# Design review: a nanobody against plant SUMO

The target is a small ubiquitin-related modifier (SUMO) from flowering plants (Mesangiospermae), a protein that cells attach to other proteins to regulate them.

Target sequence: MEKRGVRLQQQNRVPENCVDRSKNMSANDEDKKPAGDHINLKVKGQDGNEVFFRIKRSTQLKKLMNAYCDRQSVEINSIAFLFDGRRLRAEQTPDELEMEEGDEIDAMLHQTGGGIGF

Starting nanobody: QVQLVESGGGLVQPGGSLRLSCAASGFTFSNYVMGWFRQDPGKEREFVAALDSGTGITAYADSVKGRFTISRDNAKNTLYLQMNNPKPEDTAVYYCARGVYDYDDDIWVIDNYWGQGTQVTVSS

Computed backbone of the complex, before any changes:
């Protein structure tokens, strides 16, 4: 059973004619407004897998980090995310870091346990 | 089992048109974000366009806006990419991909379910 939580969308709305979640009509937004509200980013793991994200430039990167870790079935504390060789912090945003379309974030495992015996 | 099978690639002249298809199976198509990506040999894969199959919301890379149109047919579980006025720089292997909309965080996440791709070559 896939948990998208969006089953409500199909059940509670009349999607064919009211696809106006299409904020998008007006949101043909994406075609008519300055391209800058959203950004496509790539997260690349050490194993070479890639996950692509489209997020708002004002979104805290914690949300991207959580989504990545959820898809990889790992804990967020076990992953260091790097941009331009610098470690990202969860509260930072693409705007604050001046990220550009298509930028790449590296996801690297910490040494698990950090040398902790217990 | 998730399967994505791309088709429709081939040789096209600049200024012509070509339509790519992606037949999807193994999931409820209308619950997902679907995307097109492309890759030249020796380069990294790049985003082309994506669409939320349920809502019809689209996004495009700047390099293809106004020329390419992403669409779908939910009854056939098929994603399309209409490529109008292609240019030589559009030459690449094109891949179909599945992603999700994370409603709580307002994020599209496109994972690595990819087919083998379909080659598009735009003659100069």
């Amino acid at each position: 059973m896939e948990k998208r939580g969006v089953r409500l969308q199909q059940q509670n709305r009349v999607p064919e004619n009211c696809v106006d979640r299409s904020k998008n009509m007006s949101a043909n937004d994406e075609d008519k407004k300055p391209a800058g509200d959203h950004i496509n980013l790539k997260v690349k793991g050490q194993d070479g897998n890639e996950v692509f994200f489209r997020i708002k430039r004002s979104t805290q990167l914690k949300k991207l980090m959580n989504a990545y870790c959820d898809r990889q079935s790992v804990e967020i504390n076990s992953i260091a995310f790097l941009f331009d060789g610098r470690r990202l912090r969860a509260e930072q945003t693409p705007d604050e870091l001046e990220m550009e379309e298509g930028d790449e974030i590296d996801a690297m495992l910490h040494q698990t346990g950090g040398g902790i015996g217990f | 089992q998730v399967q994505l099978v791309e088709s429709g690639g081939g040789l096209v002249q600049p200024g012509g048109s070509l339509r790519l298809s992606c037949a999807a199976s193994g999931f409820t198509f209308s619950n997902y974000v679907m995307g097109w990506f492309r890759q030249d040999p020796g380069k990294e894969r790049e985003f082309v366009a994506a669409l939320d199959s349920g809502t019809g919301i689209t996004a495009y890379a700047d390099s293809v806006k106004g020329r390419f149109t992403i669409s779908r047919d939910n009854a056939k579980n098929t994603l399309y990419l209409q490529m109008n006025n292609p240019k030589p720089e559009d030459t690449a292997v094109y891949y179909c991909a599945r992603g999700v909309y994370d409603y709580d965080d307002d994020i599209w996440v496109i994972d690595n379910y990819w087919g083998q791709g379909t080659q598009v070559t735009v003659s100069s």

The site on the target centres on a strand running from Asn49 to Lys56 and a helix bearing Lys63, Ala67 and Arg71. It mixes hydrophobic side chains with positive charges. The nanobody's third binding loop, CDR3, pairs with the strand through backbone hydrogen bonds, while its framework touches target Asn40, Lys42, Lys44 and Phe52.

All structures and outcomes here come from computation, and none has been measured in an experiment. Numbering is sequential along each chain and follows no antibody scheme. Residues belong to the nanobody unless marked as the target's. Each mutant is made from, and compared with, the working design, meaning the best one so far.

## CDR3 along the target strand

The first mutant changes Val109 to Met and Asn112 to His. Val109 rests against target Phe53 and Arg71, while Asn112 only grazes target Asn49 and Glu50. Computed binding goes up, and both changes enter the working design. In a shifted pose, Met109 keeps valine's contacts and adds target Val51 and Ala67, Ile107 gains target Phe53, and His112 stays peripheral. The longer side chain may better fill the space between strand and helix, though the two changes are not tested separately.

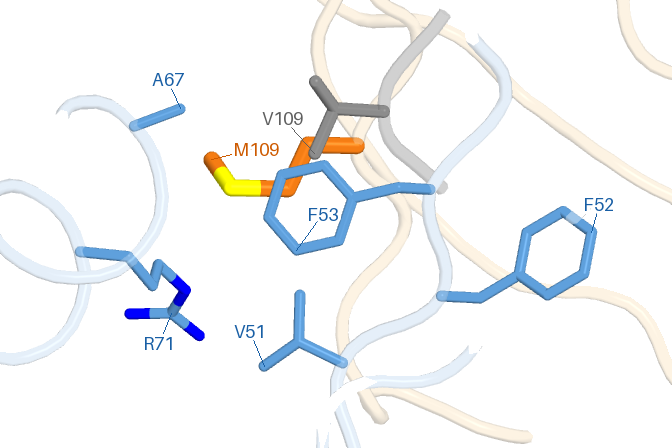
Val109 to Met among target Val51, Phe53, Ala67 and Arg71, with the old side chain gray, the new one orange and target residues blue. Only one of the repeated predictions is pictured each time, with dashes for its possible hydrogen bonds; only those that persist from model to model count as bonds in the text.

Next, Asp106 to Tyr is paired with Tyr113 to Trp. Asp106 hydrogen-bonds to target His38, and Tyr113 brushes target Arg71. By the model, this mutant is far less likely to bind, and it is dropped. No reliable pose emerges, so its contacts are unknown. The loss of a small, acidic hydrogen-bonding group could be responsible, as could the added bulk at either position.

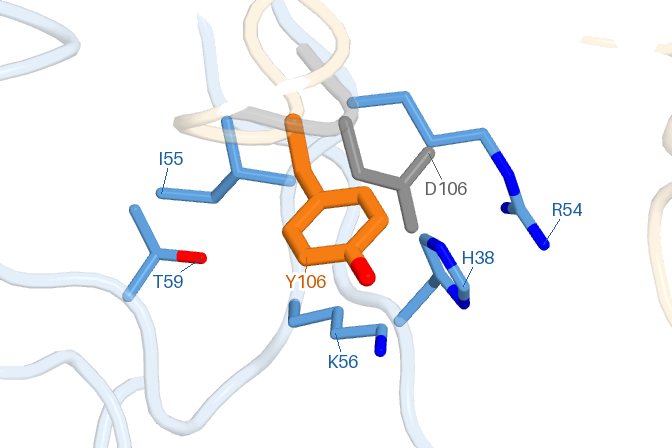
Asp106 to Tyr, laid onto the earlier pose near target His38, Arg54 and Lys56.

Ile110 to Phe alters a residue whose backbone hydrogen-bonds to that of target Phe52. The change is predicted to strengthen binding greatly and is carried forward. The pose shifts and the backbone bond persists, but no new contact explains the gain. One possibility is that a large, nonpolar ring suits the space beside the target's own phenylalanine.

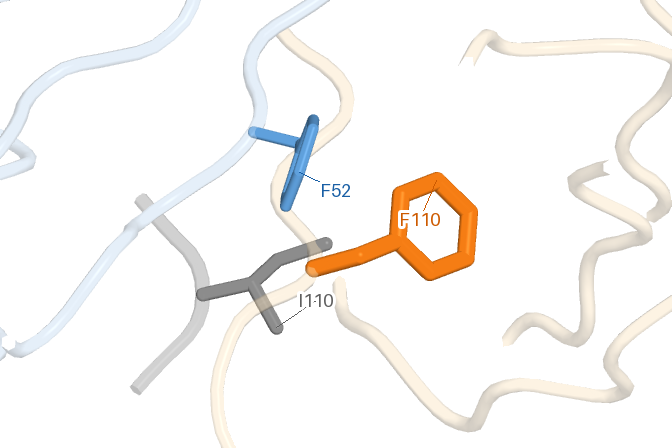
Ile110 to Phe beside target Phe52.

Another mutant combines Ile57 to Thr, in CDR2, with His112 to Asn. Ile57 has no stable contact with the target, and His112 now just reaches target Arg71. Computed binding goes down, so the working design stands. Asn112 hydrogen-bonds to target Asn49, but the pose moves and Asp111 no longer packs against target Arg71. These contacts do not settle the cause, which could also be an indirect effect of Thr57 on its loop.

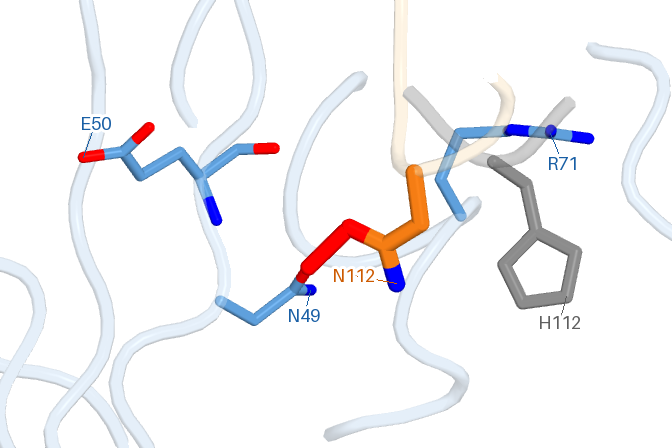
His112 to Asn near target Asn49, Glu50 and Arg71.

Trp108 to Ile comes with Met109 to Ile. Trp108 lies against target Arg54 and pairs with its backbone, while Met109 touches target Val51, Phe53, Ala67 and Arg71. Predicted binding is about the same, and neither change is kept. In the adjusted pose, Ile108 retains both interactions, and Ile109 touches only target Phe53 and Arg71. A backbone bond needs no particular side chain, which may explain the tolerance at 108. Methionine's extra reach also seems dispensable in this pairing.

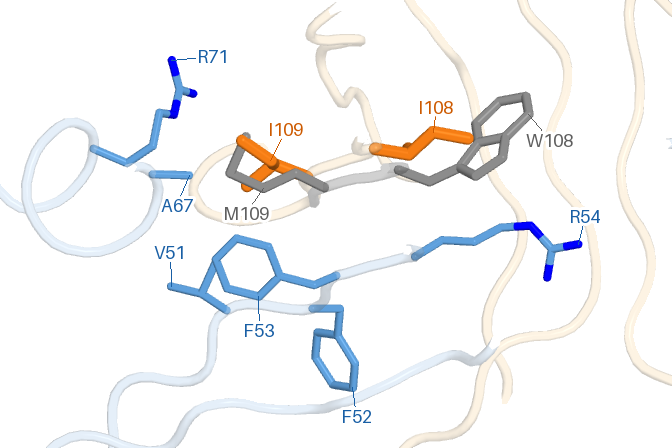
Trp108 to Ile and Met109 to Ile near target Val51, Phe53, Arg54 and Arg71, with the old binder laid onto the new pose.

The neighbouring pair of changes is Phe110 to Tyr and Asp111 to Ile. Phe110 makes the backbone bond to target Phe52. Asp111 sits against target Val51 and Arg71, forming a salt bridge with the latter. Computed binding falls sharply, and the mutant is set aside. As the pose shifts, Tyr110 keeps the bond and packs against target Phe52, while Ile111 retains only target Val51. Losing all contact between position 111 and the arginine may be costly, as may placing a hydroxyl in nonpolar surroundings, and the two effects cannot be separated.

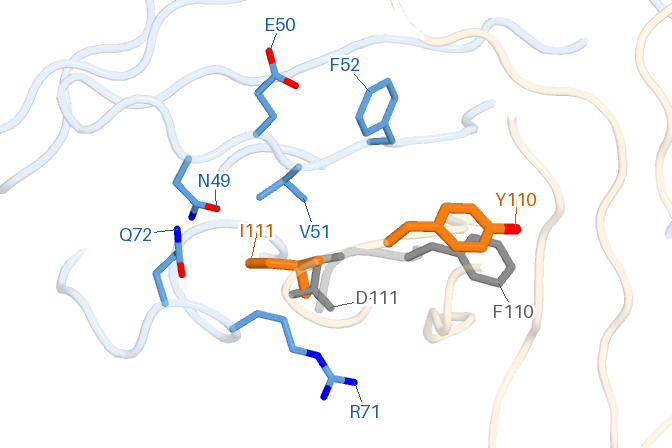
Phe110 to Tyr and Asp111 to Ile near target Val51, Phe52 and Arg71.

## The loops around the strand and helix

Gly54 to Asn changes a CDR2 residue that makes no lasting contact with the target. The mutant is about as likely to bind, by the model, and is not adopted. Asn54 finds no partner either, so this position probably lies outside the interface.

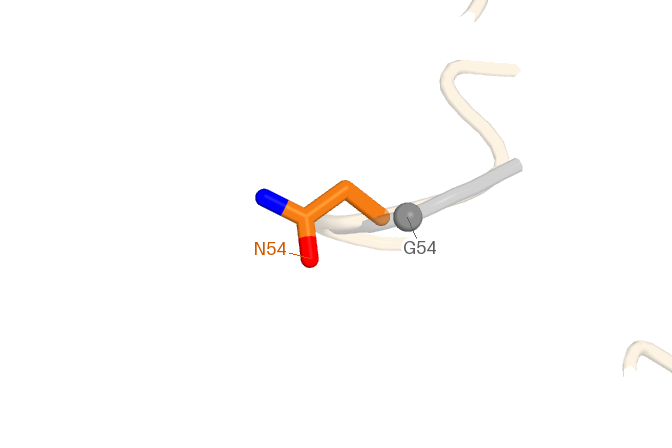
Gly54 to Asn, with no target residue close enough to be drawn.

Tyr32 to Trp, in CDR1, is tried with Met109 to Arg. Tyr32 has no regular partner on the target, whereas Met109 lies among target Val51, Phe53, Ala67 and Arg71. The pair is predicted to weaken binding severely and is discarded. The model cannot place this nanobody with confidence. A plausible reason is that Arg109 brings a positive charge into a largely hydrophobic patch beside target Arg71, although Trp32 may contribute.

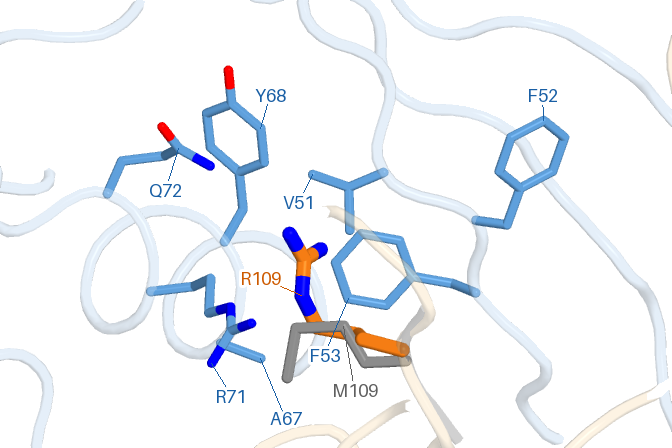
Met109 to Arg, laid onto the earlier pose among target Val51, Phe53, Ala67 and Arg71.

Early in CDR3, Val100 to Gly and Tyr103 to Leu replace two residues that do not consistently touch the target. Computed binding goes far down, and the working design stays. The nanobody takes a different pose, in which Leu103 meets target Phe53, Ile55, Lys63 and Leu64 and pairs with the backbone of target Arg54. It thus takes over much of the surface that Ile107 and Trp108 normally use. Glycine may loosen the loop, or leucine may offer a competing anchor. Either way, new contacts at one residue need not mean a better interface.

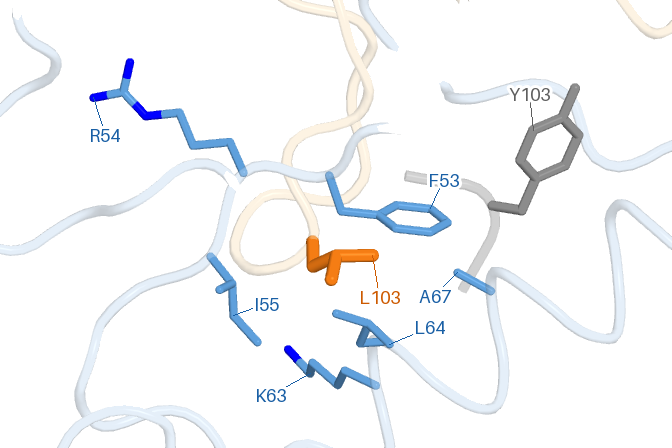
Tyr103 to Leu near target Phe53, Arg54, Ile55, Lys63 and Leu64, with the old binder laid onto the new pose.

Tyr103 to Asp changes the same uncommitted tyrosine on its own. Predicted binding holds roughly level, and Tyr103 is retained. With a shift in pose, Asp103 touches target Arg21, outside the main site. The aromatic ring therefore seems to matter little here.

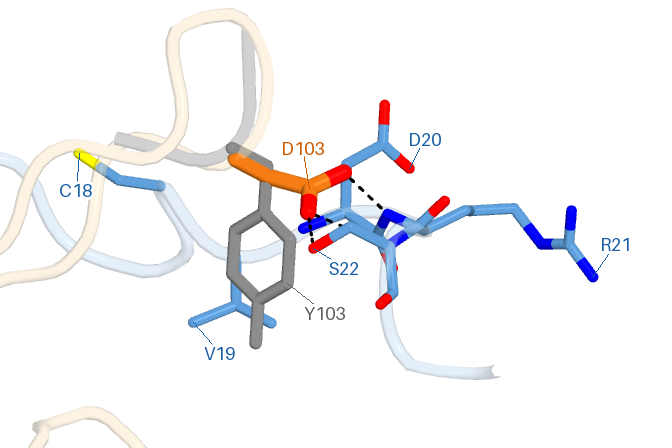
Tyr103 to Asp near target Val19, Asp20 and Arg21, with the old binder laid onto the new pose.

Val33 to Ala, in CDR1, is combined with His112 to Asn. Val33 lacks a steady contact with the target, and His112 skims target Arg71. This mutant is more likely to bind, by the model, and becomes the working design. Ala33 remains out of steady contact, while Asn112 packs against target Asn49 and hydrogen-bonds to both it and target Arg71. In the shifted pose, Phe110 settles against target Phe52, and Asp111 loses its packing with target Val51 and Arg71. Since the same change at 112 accompanies a predicted loss when paired with Thr57, the partner change probably matters. Alanine may let CDR3 sit differently.

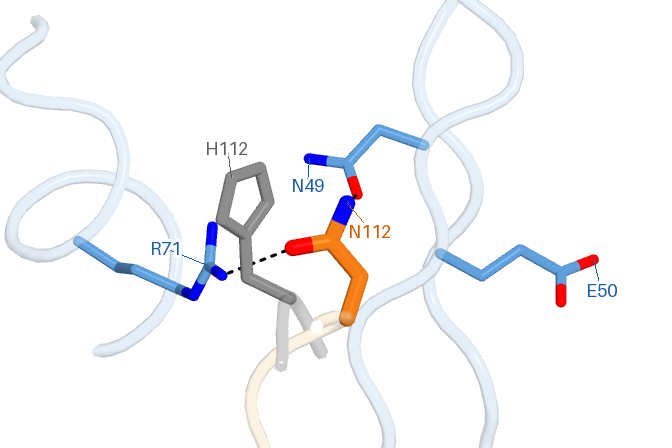
His112 to Asn near target Asn49, Glu50 and Arg71, with the old binder laid onto the new pose.

## Contacts at target Lys63, Phe52 and Arg71

Ile107 to Asp replaces a side chain that rests on target Ile55 and Lys63. Computed binding drops steeply, so Ile107 stays. The mutant has no dependable pose. Although a nearby lysine might seem to invite an acid, this spot probably needs nonpolar packing, and burying a carboxylate means stripping away its water.

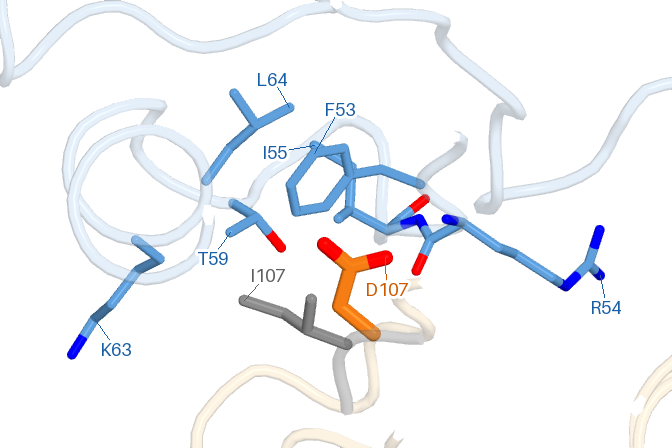
Ile107 to Asp, laid onto the earlier pose near target Phe53, Ile55 and Lys63.

Asp105 to Glu lengthens a residue that lies against target Lys63 and forms a salt bridge with it. The change is predicted to leave binding much as it is, and is not kept. Glu105 makes the same contacts in a shifted pose, probably because the flexible lysine can meet an acid of either length.

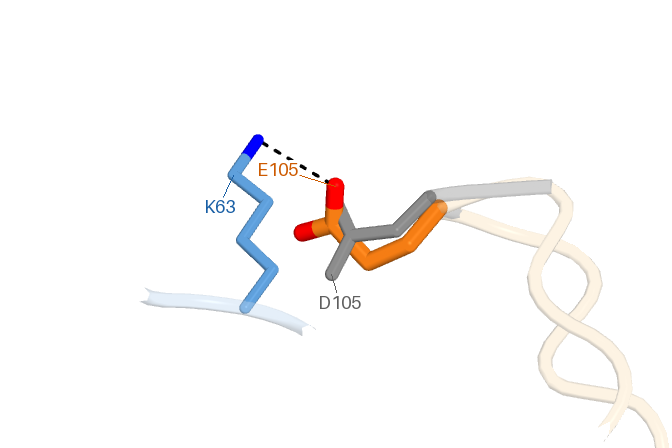
Asp105 to Glu beside target Lys63.

Phe110 to Gly acts on a residue that now both packs against target Phe52 and bonds to its backbone. By the model, the mutant is much less likely to bind, and it is rejected. The pose moves, and the backbone bond survives without the packing. This suggests that the side chain matters in its own right, though glycine's flexibility may also unsettle the strand pairing.

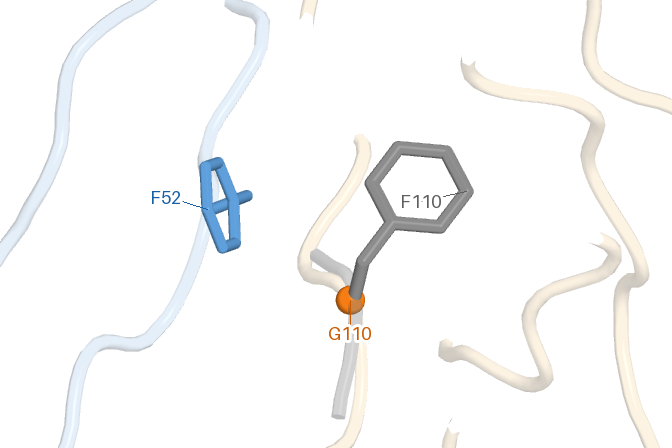
Phe110 to Gly beside target Phe52.

Asp105 to Glu returns, now with Asn112 to His. Asp105 forms its salt bridge with target Lys63, and Asn112 hydrogen-bonds to target Asn49 and Arg71. Computed binding is essentially unchanged, and neither change is taken up. The pose shifts, Glu105 preserves the bridge, and His112 holds target Asn49 but lacks the bond to target Arg71. Because Glu105 alone is neutral, Asn and His appear nearly interchangeable at 112. That points indirectly to Met109 and Ala33 in the earlier paired gains.

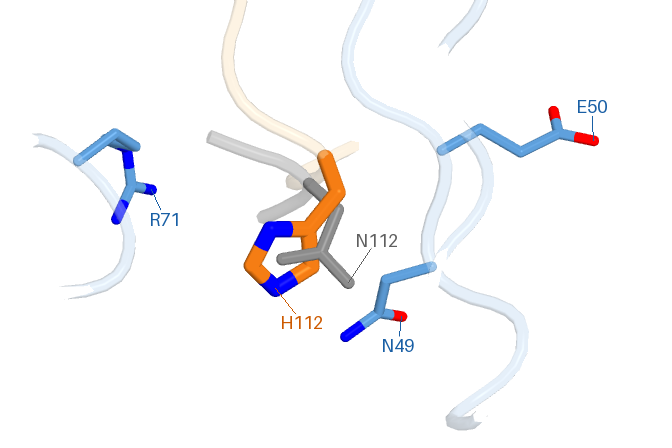
Asn112 to His near target Asn49, Glu50 and Arg71.

Thr55 to Ile, in CDR2, accompanies Asp111 to Val. Thr55 touches target Val14, and Asp111 forms a salt bridge with target Arg71. The model finds binding about equally likely, so the working design is retained. In the shifted pose, Ile55 has no stable contact, Val111 packs against target Arg71, and Phe110 loses its packing with target Phe52. Nonpolar contact with the arginine may stand in for the salt bridge, whereas the earlier Ile111 makes neither interaction.

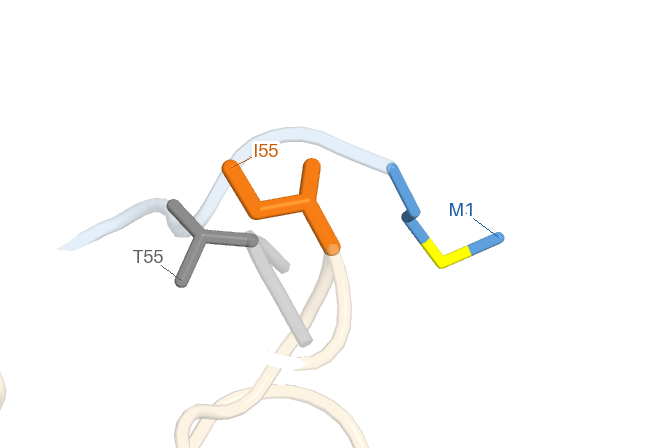
Thr55 to Ile near target Met1, with the old binder laid onto the new pose.

Phe110 to Trp enlarges the residue that leans on target Phe52 and pairs with its backbone. Computed binding stays about level, and Phe110 remains. Trp110 keeps both interactions as the pose adjusts, which suggests room for a larger ring but no added benefit.

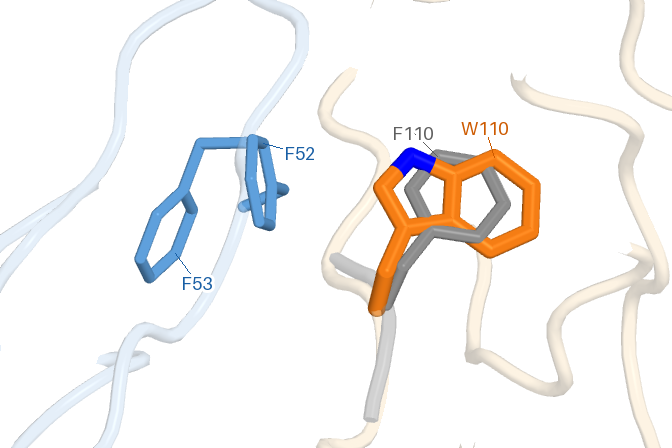
Phe110 to Trp near target Phe52 and Phe53, with the old binder laid onto the new pose.

## The whole interface

The best design carries Val33 to Ala, Val109 to Met and Ile110 to Phe, with position 112 back at its original Asn. By the model, it is far more likely to bind than the starting nanobody, and its interface is predicted with confidence.

Final nanobody: QVQLVESGGGLVQPGGSLRLSCAASGFTFSNYAMGWFRQDPGKEREFVAALDSGTGITAYADSVKGRFTISRDNAKNTLYLQMNNPKPEDTAVYYCARGVYDYDDDIWMFDNYWGQGTQVTVSS

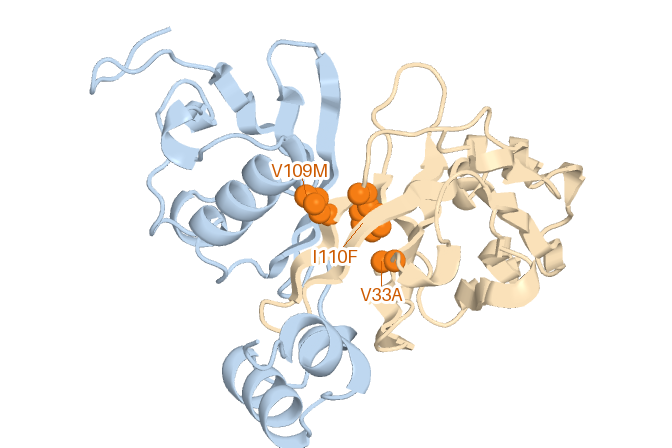
The final complex, with the target pale blue, the nanobody pale orange and the side chains that differ from the start as orange spheres.

The predictions favor a CDR3 whose backbone pairs with target Arg54 and Phe52 through positions 108 and 110, with hydrophobic side chains alongside. The clearest preference is for a large aromatic residue at 110, either Phe or Trp. Framework Phe37, Arg45 and Trp114 also gather around target Phe52, though their roles are untested. Position 107 favors nonpolar Ile against target Ile55 and Lys63. Position 109 suits Met between strand and helix, and Ile at both 108 and 109 does about as well.

Around this core, the predictions accept either acid at 105, facing target Lys63, and Asn or His at 112. Position 111 appears best kept in contact with target Arg71, by charge or by packing. Ala33 is worth retaining despite having no direct contact.

The predictions argue most directly against Asp at 107 and Gly at 110. Large predicted losses also follow Arg109 with Trp32, Tyr106 with Trp113, Tyr110 with Ile111, and Gly100 with Leu103. These pairs are best avoided, although neither member of any pair can be blamed alone.